# Reshaping a nanobody against an ABM domain protein

Our target was an ABM domain-containing protein from Actinomycetota, possibly one domain of a longer chain, and our binder was a nanobody of 120 residues.

The target sequence: MKESTYAYVQDVAEEWENYERLVAVLGDGVPAGLIVHVAGPTDSGFRIIDVWESQAAWERFRNERLRPAVRRLAGDASAARPPTFRDLRGTHVLRPDNRAER

The starting nanobody: DVQLVESGGGLVQAGGSLGLSCAASGTFPALLAPGWYRQAPGKQREMVATSFSDGRTYYADSAKGRFTISRDNAKNTVYLQMNSLKPEDTAVYYCNYLVLDPGYGLRNYWGQGTQVTVSS

Predicted starting complex, target first:
Amino acid sequence: MKESTYAYVQDVAEEWENYERLVAVLGDGVPAGLIVHVAGPTDSGFRIIDVWESQAAWERFRNERLRPAVRRLAGDASAARPPTFRDLRGTHVLRPDNRAER
Amino acid sequence: DVQLVESGGGLVQAGGSLGLSCAASGTFPALLAPGWYRQAPGKQREMVATSFSDGRTYYADSAKGRFTISRDNAKNTVYLQMNSLKPEDTAVYYCNYLVLDPGYGLRNYWGQGTQVTVSS
């Protein structure tokens, strides 16, 4: 059985430069299972839109790479405002990258 | 509160070198991820280099191999050595510290900026 793709939108009430530092800490390379990553500044912080091959791939990245990177950048500091996180399972997914791999 | 004092900018010929420094002063619990940003006329401010407490550094692709960030934690000072300068490096350079402030969380503190001009 094939796991569903997993997508989310996250709004973070922090300055764009904090996102740039996080990316610098994470380093180069596309995480295993990431299909698309889009991030940009908003009026109140920044927004991340990710699509993963599965929720398990996201959770593996979160636990093994993202959480340690955030801890390295900010220690145990709490954000003044918690981020929002809204997710979905991909029921209908069109993936142009499969054509490019041929 | 944190005060940042920058120095080292100026006019230099292409191929030349400049060293920038930024000293942080004040009373605060932690200074994190000091770095350098730059903004050229008509462009967005961009990260040039960042130094992390674990000894890792980050460089933008445009700076790799030519620029070196270093820090002196005893003096709360971050440096940017710029070699092999090109006219496209012309910009206002800003130092930045990420500061963990109680009650506010992580805040960015910025220097006033220093002009670097590279003539051809």

The site lay across two helical stretches of the target and their neighboring loops. One stretch offered Glu17, Asn18, Arg21, Ala24 and Val25, and the other Arg72, Leu73 and Ala74. The nanobody met this mix of charged and greasy side chains mainly with CDR2, CDR3 and some framework. Numbering runs sequentially along each chain and follows no antibody scheme.

Every structure and outcome here came from computation, and none was checked at the bench. At each step, a script made several mutations in the parent sequence, meaning the best design up to then. Mutated positions always belong to the nanobody.

## Step 1: Tyr58→Leu/Leu98→Ile

Consider Tyr58→Leu/Leu98→Ile. Relative to the parent sequence, predicted affinity was lowered. Tyr58 in CDR2 had rested on the target's Ala24, and Leu98 in CDR3 on its Arg21 and Leu73. The variant could not be placed reliably on the target, so losing the ring or moving the side-chain branch might each have been responsible. We kept the parent.

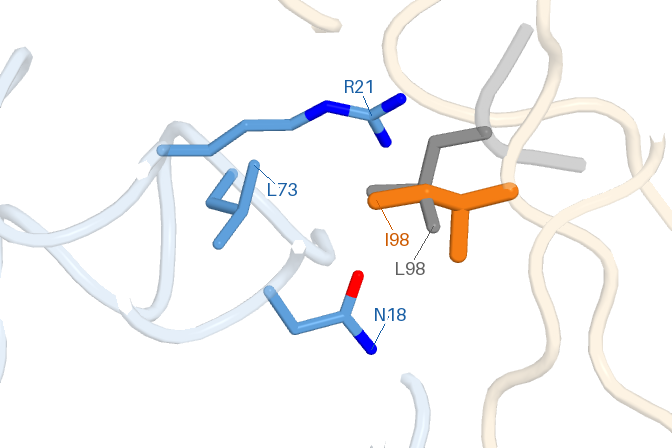
Leu98→Ile near the target's Asn18, Arg21 and Leu73, with the old side chain gray, the new one orange and target residues blue. Throughout, dashed lines are the polar contacts of just the one model drawn; a bond that most other predictions lack is treated as absent in the text.

## Step 2: Ala33→Asp/Phe52→Met/Tyr58→Leu

With Ala33→Asp/Phe52→Met/Tyr58→Leu, the modelled association seemed to deteriorate. Ala33 in CDR1 had only grazed the target's Arg21 and Leu73, while Phe52 in CDR2 had covered Val25 and Leu73. No dependable complex emerged. Removing two rings and putting a charge beside a greasy patch may have been too much, and the parent stayed.

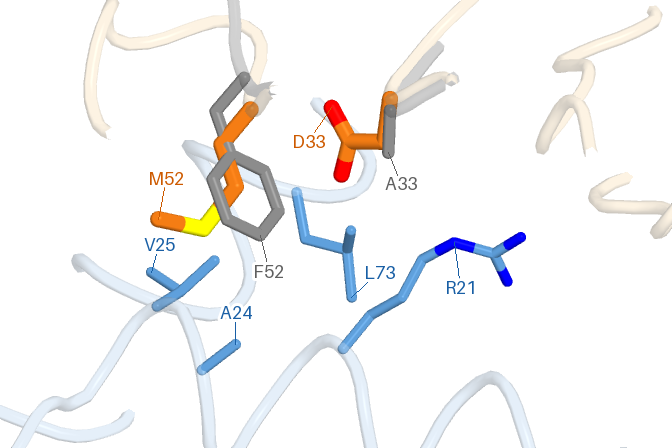
Phe52→Met and Ala33→Asp, overlaid on the parent's pose, with the target's Arg21, Ala24, Val25 and Leu73.

## Step 3: Phe52→Ile/Leu98→Phe

The Phe52→Ile/Leu98→Phe variant probably bound more strongly, according to the prediction, and became the parent sequence. Phe98 kept leucine's partners on the target, Arg21 and Leu73, with a broader face to offer them. Ile52 lay against Arg72 instead of Val25 and Leu73.

Elsewhere, the nanobody's Tyr58 reached Val25, its Tyr37 hydrogen-bonded to the Glu17 backbone, and its Lys64 formed a salt bridge with Asp28. Its Met47 left Arg21, and its Asp54 lost its packing and salt bridge with Arg72. The interface seemed to have resettled, so neither mutation could claim the gain alone.

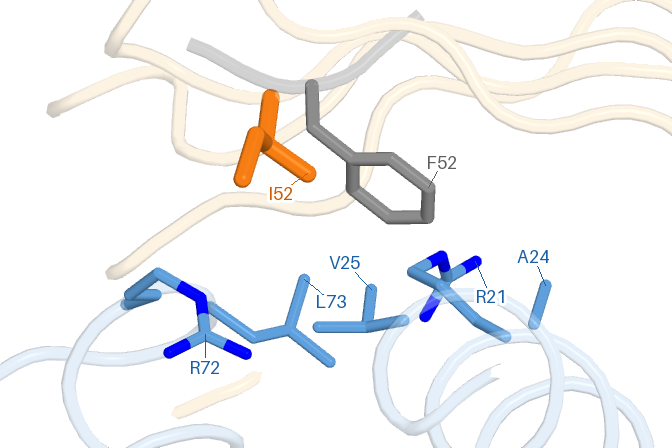
Phe52→Ile among the target's Arg21, Ala24, Val25, Arg72 and Leu73.

## Step 4: Ile52→Glu/Tyr58→Leu

In the Ile52→Glu/Tyr58→Leu variant, predicted recognition of the target was far poorer. Ile52 had leaned on the target's Arg72, and Tyr58 on Ala24 and Val25. A glutamate might in principle pair with that arginine, but no convincing binding mode appeared. Charge was perhaps a poor exchange for nonpolar packing, and we discarded the variant.

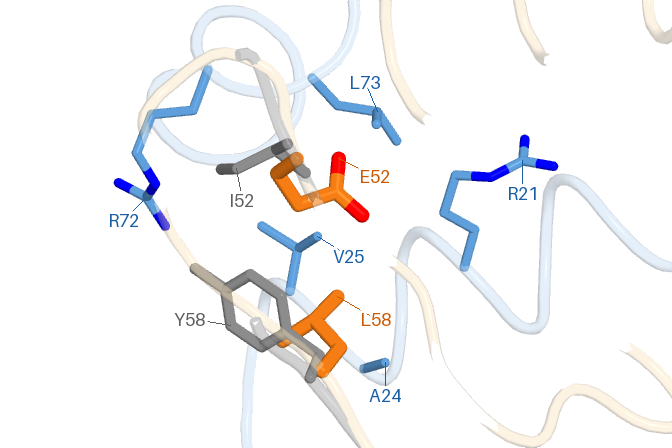
Tyr58→Leu and Ile52→Glu, overlaid on the parent's pose, near the target's Ala24, Val25, Arg72 and Leu73.

## Step 5: Ile52→Arg/Asp54→Asn/Tyr58→Asn

Now consider Ile52→Arg/Asp54→Asn/Tyr58→Asn. Computed affinity fell sharply, and the parent stood. The mutations put a positive charge where Ile52 had met the target's Arg72, neutralized the nearby Asp54, and removed the ring over Ala24 and Val25. Repulsion and lost packing were both plausible, though the variant's position was too uncertain to tell.

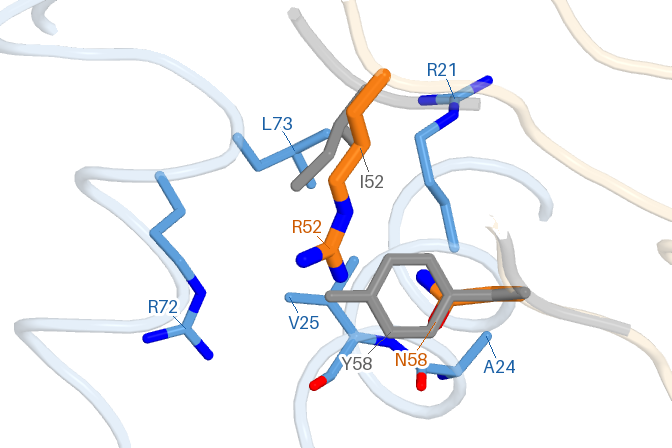
Ile52→Arg and Tyr58→Asn, overlaid on the parent's pose, near the target's Ala24, Val25, Arg72 and Leu73.

## Step 6: Ser53→Val/Tyr58→Gly

With Ser53→Val/Tyr58→Gly, the predicted association deteriorated badly, and we kept the parent. Ser53 in CDR2 had merely brushed the target's Arg72, whereas Tyr58 had covered Ala24 and Val25. There was no trustworthy complex to inspect, but glycine has no side chain to cover anything, which made it the likelier culprit.

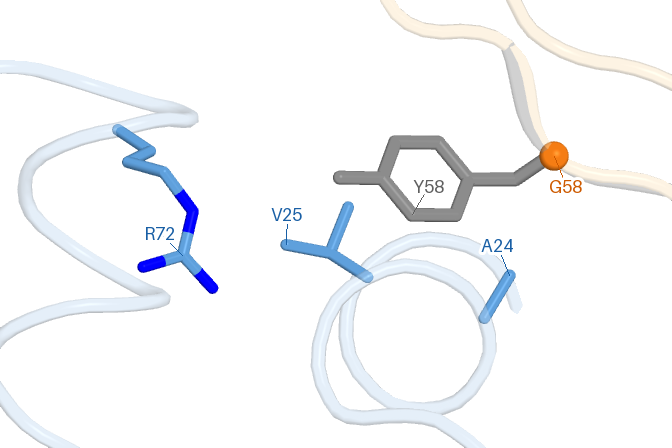
Tyr58→Gly, overlaid on the parent's pose, with the target's Ala24, Val25 and Arg72.

## Step 7: Pro29→Gly/Leu106→Phe

The Pro29→Gly/Leu106→Phe variant was predicted to bind more strongly, and we carried it forward. Leu106 in CDR3 had touched the target's Ala74 and Ala77. Phenylalanine kept both and spread onto Glu14, Ser78 and Ala79, while the nanobody's Phe98 picked up Asn18. A flat ring plausibly suited this run of small side chains. Position 29 in CDR1 made no lasting contact before or after, although it could have affected the loop's shape.

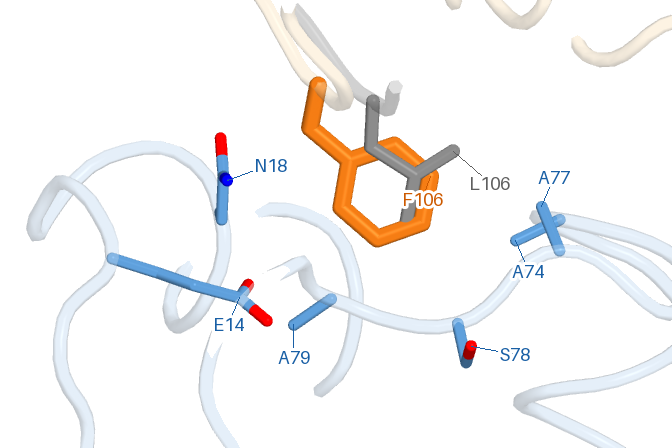
Leu106→Phe with the target's Glu14, Asn18, Ala74, Ala77, Ser78 and Ala79.

## Step 8: Ser53→Arg/Arg56→Thr

In the Ser53→Arg/Arg56→Thr variant, modelled recognition was better, giving us a new parent sequence. Arg56 in CDR2 had held its positive charge close to the target's Arg72, and threonine made a hydrogen bond there instead. The nanobody's Asp54 regained its salt bridge to Arg72, Tyr58 hydrogen-bonded to the same arginine, and Ile52 reached Leu73. Relieving the repulsion may have let the loop close in. Arg53, unlike the lightly touching serine, had no persistent contact in this model.

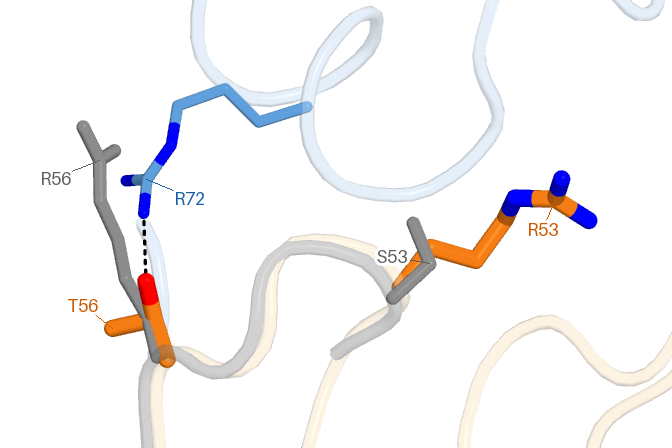
Arg56→Thr and Ser53→Arg beside the target's Arg72.

## Step 9: Leu32→Ser/Asn96→Ser

Take Leu32→Ser/Asn96→Ser. Predicted affinity was greatly lowered, so the parent remained. Position 32 in CDR1 still skimmed the target's Leu73 and Ala74, and position 96 in CDR3 still hydrogen-bonded to Arg21. The nanobody's Ile52 lost Leu73, but its Tyr37 gained contacts with Glu17 and Arg21, and its Phe98 with Ala74. The contacts did not explain so large a drop.

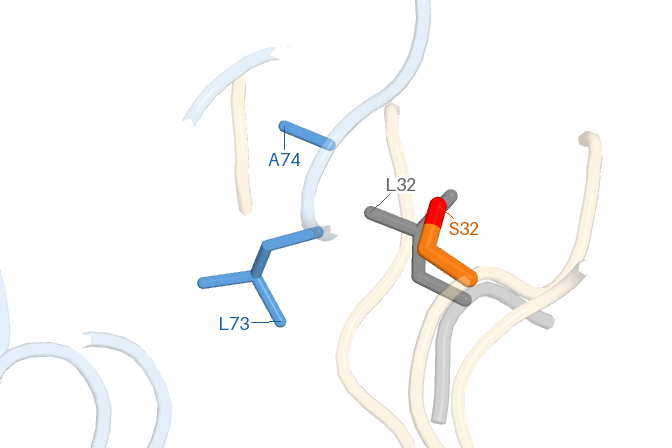
Leu32→Ser next to the target's Leu73 and Ala74.

## Step 10: Phe98→Glu/Asn108→His

With Phe98→Glu/Asn108→His, the modelled association seemed to deteriorate severely, and we set the variant aside. Phe98 had packed against the target's Asn18, Arg21 and Leu73. Asn108, also in CDR3, had touched Glu15 and hydrogen-bonded to Asn18 and Arg21. No reliable arrangement survived. Glutamate probably could not stand in for the ring, and histidine may not have matched the amide's bonding geometry.

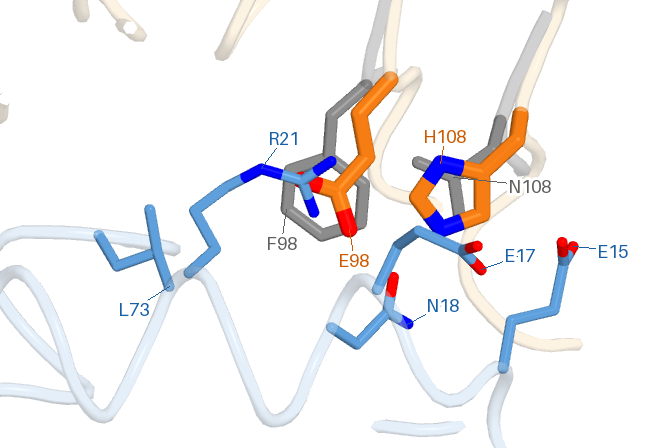
Asn108→His and Phe98→Glu, overlaid on the parent's pose, with the target's Glu15, Glu17, Asn18, Arg21 and Leu73.

## Step 11: Tyr58→Asp/Asn108→Arg

The Tyr58→Asp/Asn108→Arg variant probably bound much less strongly, by the model's estimate, and was dropped. Tyr58 had both covered the target's Ala24 and Val25 and hydrogen-bonded to Arg72, a double job that aspartate is poorly built for. Arg108 would have brought a long, positive side chain where asparagine had bonded to the target's Arg21. With no credible placement, both explanations stayed tentative.

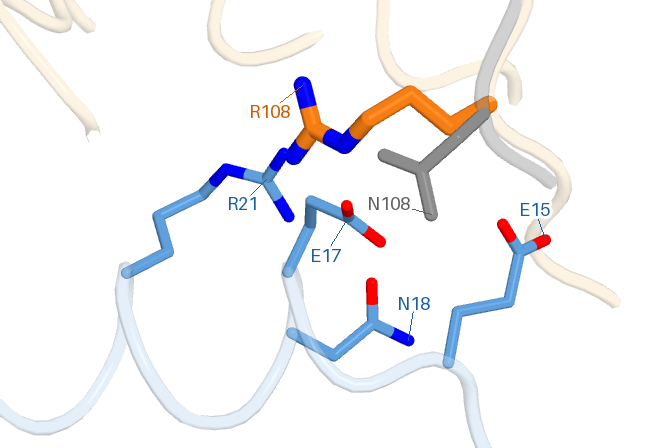
Asn108→Arg, overlaid on the parent's pose, with the target's Glu15, Glu17, Asn18 and Arg21.

## Step 12: Asp54→Tyr/Phe98→Asp

In the Asp54→Tyr/Phe98→Asp variant, predicted recognition was much poorer, leaving the parent in place. Tyrosine removed the charge that had paired with the target's Arg72, and aspartate removed the ring against Asn18, Arg21 and Leu73. The model settled on no clear complex. Once again, a variant with an acid at position 98 had fared badly despite the nearby Arg21.

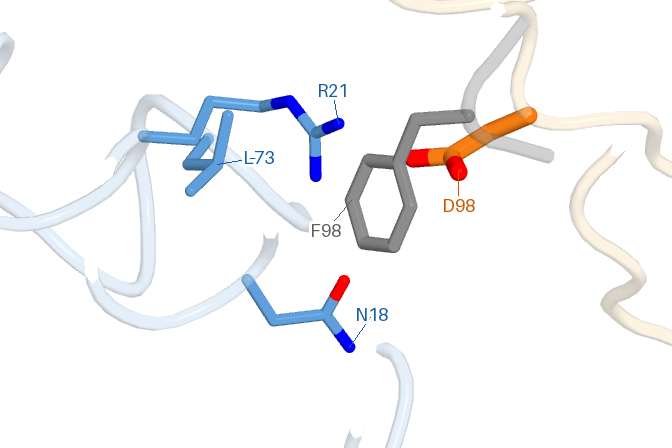
Phe98→Asp, overlaid on the parent's pose, with the target's Asn18, Arg21 and Leu73.

## Step 13: Leu32→Ala/Ile52→Leu

Next, consider Leu32→Ala/Ile52→Leu. Computed affinity was lowered steeply, and we stayed with the parent. Leu32 had made only glancing contact with the target's Leu73 and Ala74, while Ile52 had sat against Arg72 and Leu73. These modest mutations left the docking uncertain. Since shrinking Leu32 had now accompanied two large losses, it perhaps supported neighboring side chains, though the altered shape at 52 could also have mattered.

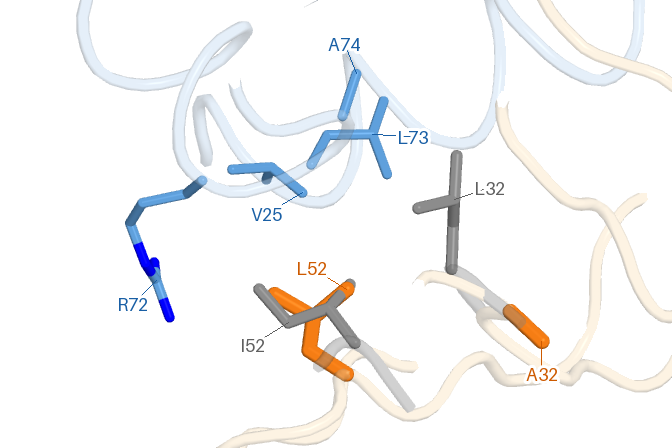
Ile52→Leu and Leu32→Ala with the target's Val25, Arg72, Leu73 and Ala74.

## Step 14: Pro34→Val/Leu100→Val/Tyr104→Gly

With Pro34→Val/Leu100→Val/Tyr104→Gly, the predicted association seemed to improve, and this became the parent sequence. Position 34 in CDR1 and position 104 in CDR3 held no regular contact with the target in either form. The shorter Val100 only brushed the target's Ala77, where leucine had packed. These contacts did not account for the gain, which may have come from how the loops sat.

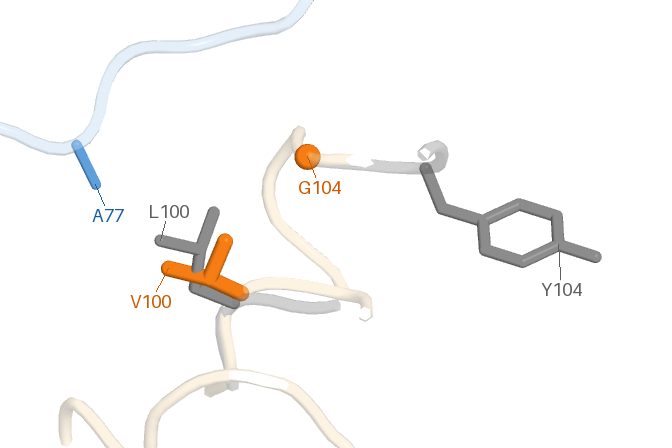
Leu100→Val and Tyr104→Gly with the target's Ala77.

## Step 15: Ala30→Arg/Gly105→Arg

The Ala30→Arg/Gly105→Arg variant was expected to bind less strongly, and was not kept. In CDR1, Arg30 grazed the target's Ala74 and Ala77, where alanine had made no stable contact. In CDR3, Arg105 lost glycine's light touch on Ser78 and Ala80. Neither new charge found a partner on the target, and giving up glycine may have restricted the loop.

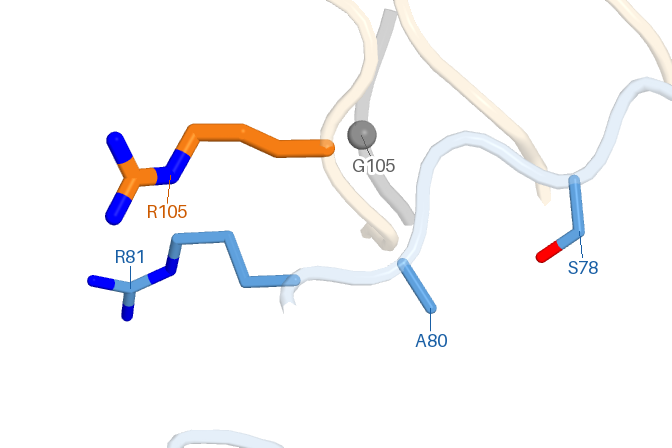
Gly105→Arg near the target's Ser78, Ala80 and Arg81.

## Step 16: Leu32→Pro/Asp54→Glu

In the Leu32→Pro/Asp54→Glu variant, modelled recognition was far poorer, so the parent held. Leu32 had by then been packing against the target's Ala74, but proline only skimmed Leu73. Glu54 preserved the salt bridge to Arg72, yet the nanobody's Thr56 lost its hydrogen bond to that arginine, and Ile52 lost Leu73. The longer acid or the proline may have nudged CDR2 out of position.

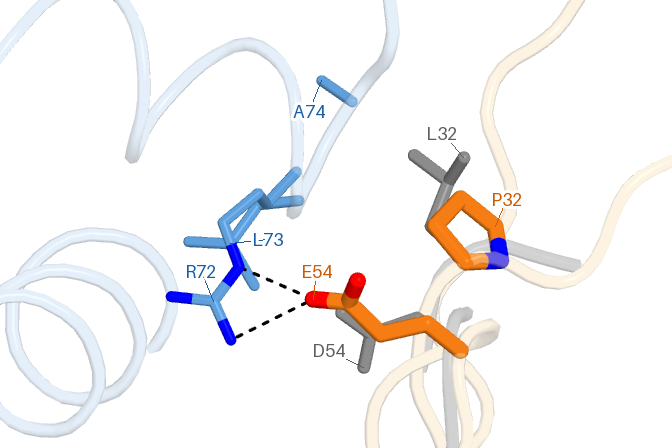
Leu32→Pro and Asp54→Glu with the target's Arg72, Leu73 and Ala74.

## Step 17: Arg53→Phe/Phe98→Leu

Consider Arg53→Phe/Phe98→Leu. Relative to the parent, which we retained, predicted affinity was much lower. In that parent, Arg53 hydrogen-bonded to the backbone of the target's Arg71 and Arg72, something a phenylalanine side chain cannot do. Leucine also took away the ring on Asn18 and Arg21. The variant gave no dependable structure, and either loss could have contributed.

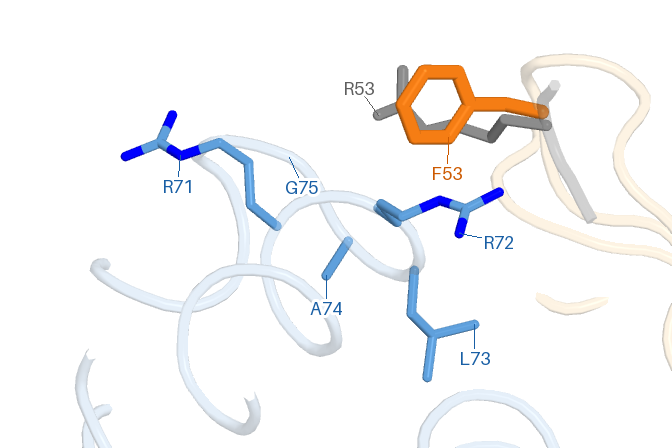
Arg53→Phe, shown with the target's Arg71, Arg72, Leu73, Ala74 and Gly75.

## Step 18: Arg53→Lys/Asn108→Asp

With Arg53→Lys/Asn108→Asp, the computed association deteriorated sharply, and the parent stayed. Lys53 kept the charge but lost the backbone hydrogen bonds, merely brushing the target's Arg72, Ala74 and Gly75. Asp108 traded hydrogen bonds with Glu15, Asn18 and Arg21 for a salt bridge to Arg21, and sat close to the like-charged Glu17. The nanobody's Ile52 also left Leu73. Hydrogen-bonding pattern seemed to matter more here than charge alone.

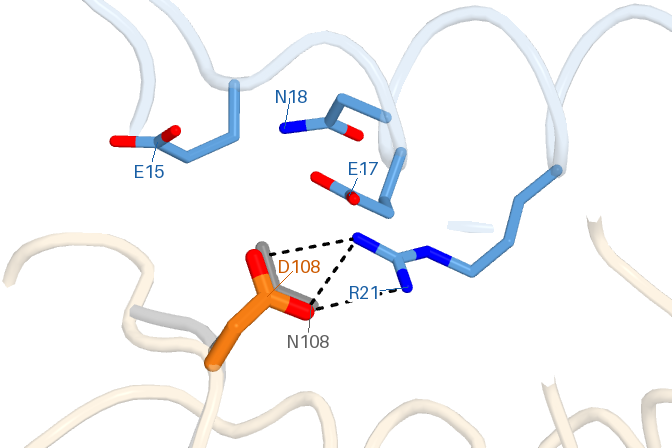
Asn108→Asp with the target's Glu15, Glu17, Asn18 and Arg21.

## Step 19: Ile52→Tyr/Tyr58→Trp

The Ile52→Tyr/Tyr58→Trp variant was predicted to bind about as strongly as the parent, which we kept. Tyr52 retained isoleucine's contacts with the target's Val25 and Leu73, and added packing on Arg21 and a hydrogen bond to its backbone. Trp58 held Ala24 but gave up Val25 and the bond to Arg72. The nanobody's Met47 gained Glu20 and Arg21, and its Thr50 gained Arg21, while Asn108 lost its bond to Glu15. Gains and losses apparently balanced.

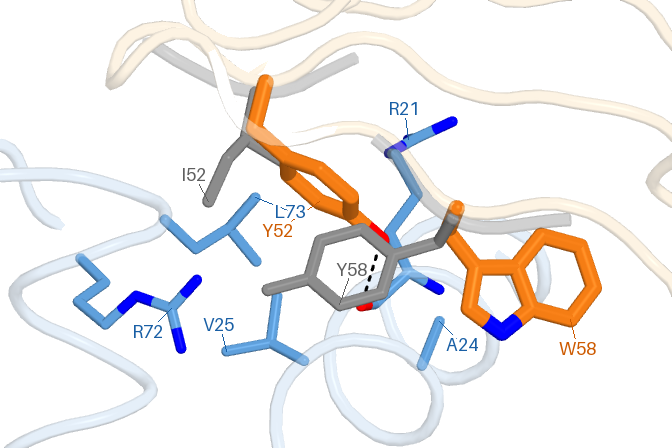
Ile52→Tyr and Tyr58→Trp with the target's Arg21, Ala24, Val25, Arg72 and Leu73.

## The resulting design

The best design was the one from step 14, carrying Pro29→Gly/Pro34→Val/Phe52→Ile/Ser53→Arg/Arg56→Thr/Leu98→Phe/Leu100→Val/Tyr104→Gly/Leu106→Phe. It was predicted to bind far better than the start, with a confidently modelled interface.

Its sequence: DVQLVESGGGLVQAGGSLGLSCAASGTFGALLAVGWYRQAPGKQREMVATSIRDGTTYYADSAKGRFTISRDNAKNTVYLQMNSLKPEDTAVYYCNYFVVDPGGGFRNYWGQGTQVTVSS

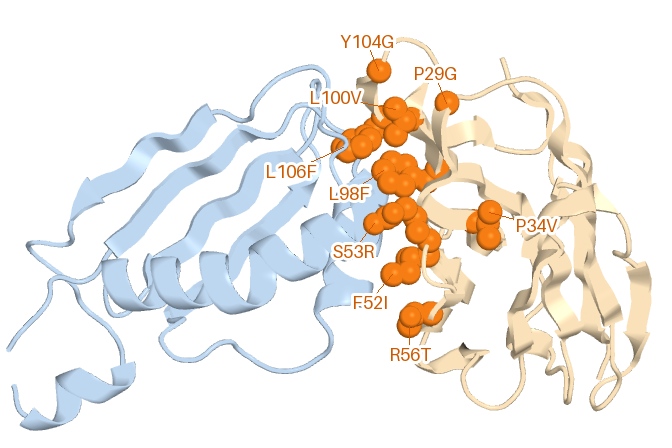
The whole final complex, with the target pale blue, the nanobody pale orange and side chains that differ from the start as orange spheres.

## What this target asked of a binder

Because mutations always came in groups, these preferences were inferred from combinations. Around the target's Arg21, the predictions favored a ring and neutral hydrogen-bonding groups. The nanobody's Phe98 packed on Asn18 and Arg21, Asn96 and Tyr37 bonded to Arg21, and Asn108 linked Glu15, Asn18 and Arg21. Framework residues held the target's Glu17, Tyr37 and Trp110 by packing and Arg45 by a salt bridge.

Around the target's Arg72, they favored a short acid at nanobody position 54, threonine at 56, and arginine at 53 to reach the backbone. The target's nonpolar patches suited isoleucine at 52 and tyrosine at 58, with the Tyr52/Trp58 pair doing about as well. Leu32 lay against the target's Ala74, and Phe106 spread over its alanine-rich loop.

The predictions argued against a positive charge at 56, charges at 52, 98 or 108, a nonaromatic residue at 58, and anything smaller than leucine at 32. Above all, they favored keeping this packing and these hydrogen bonds over exchanging them for a possible salt bridge.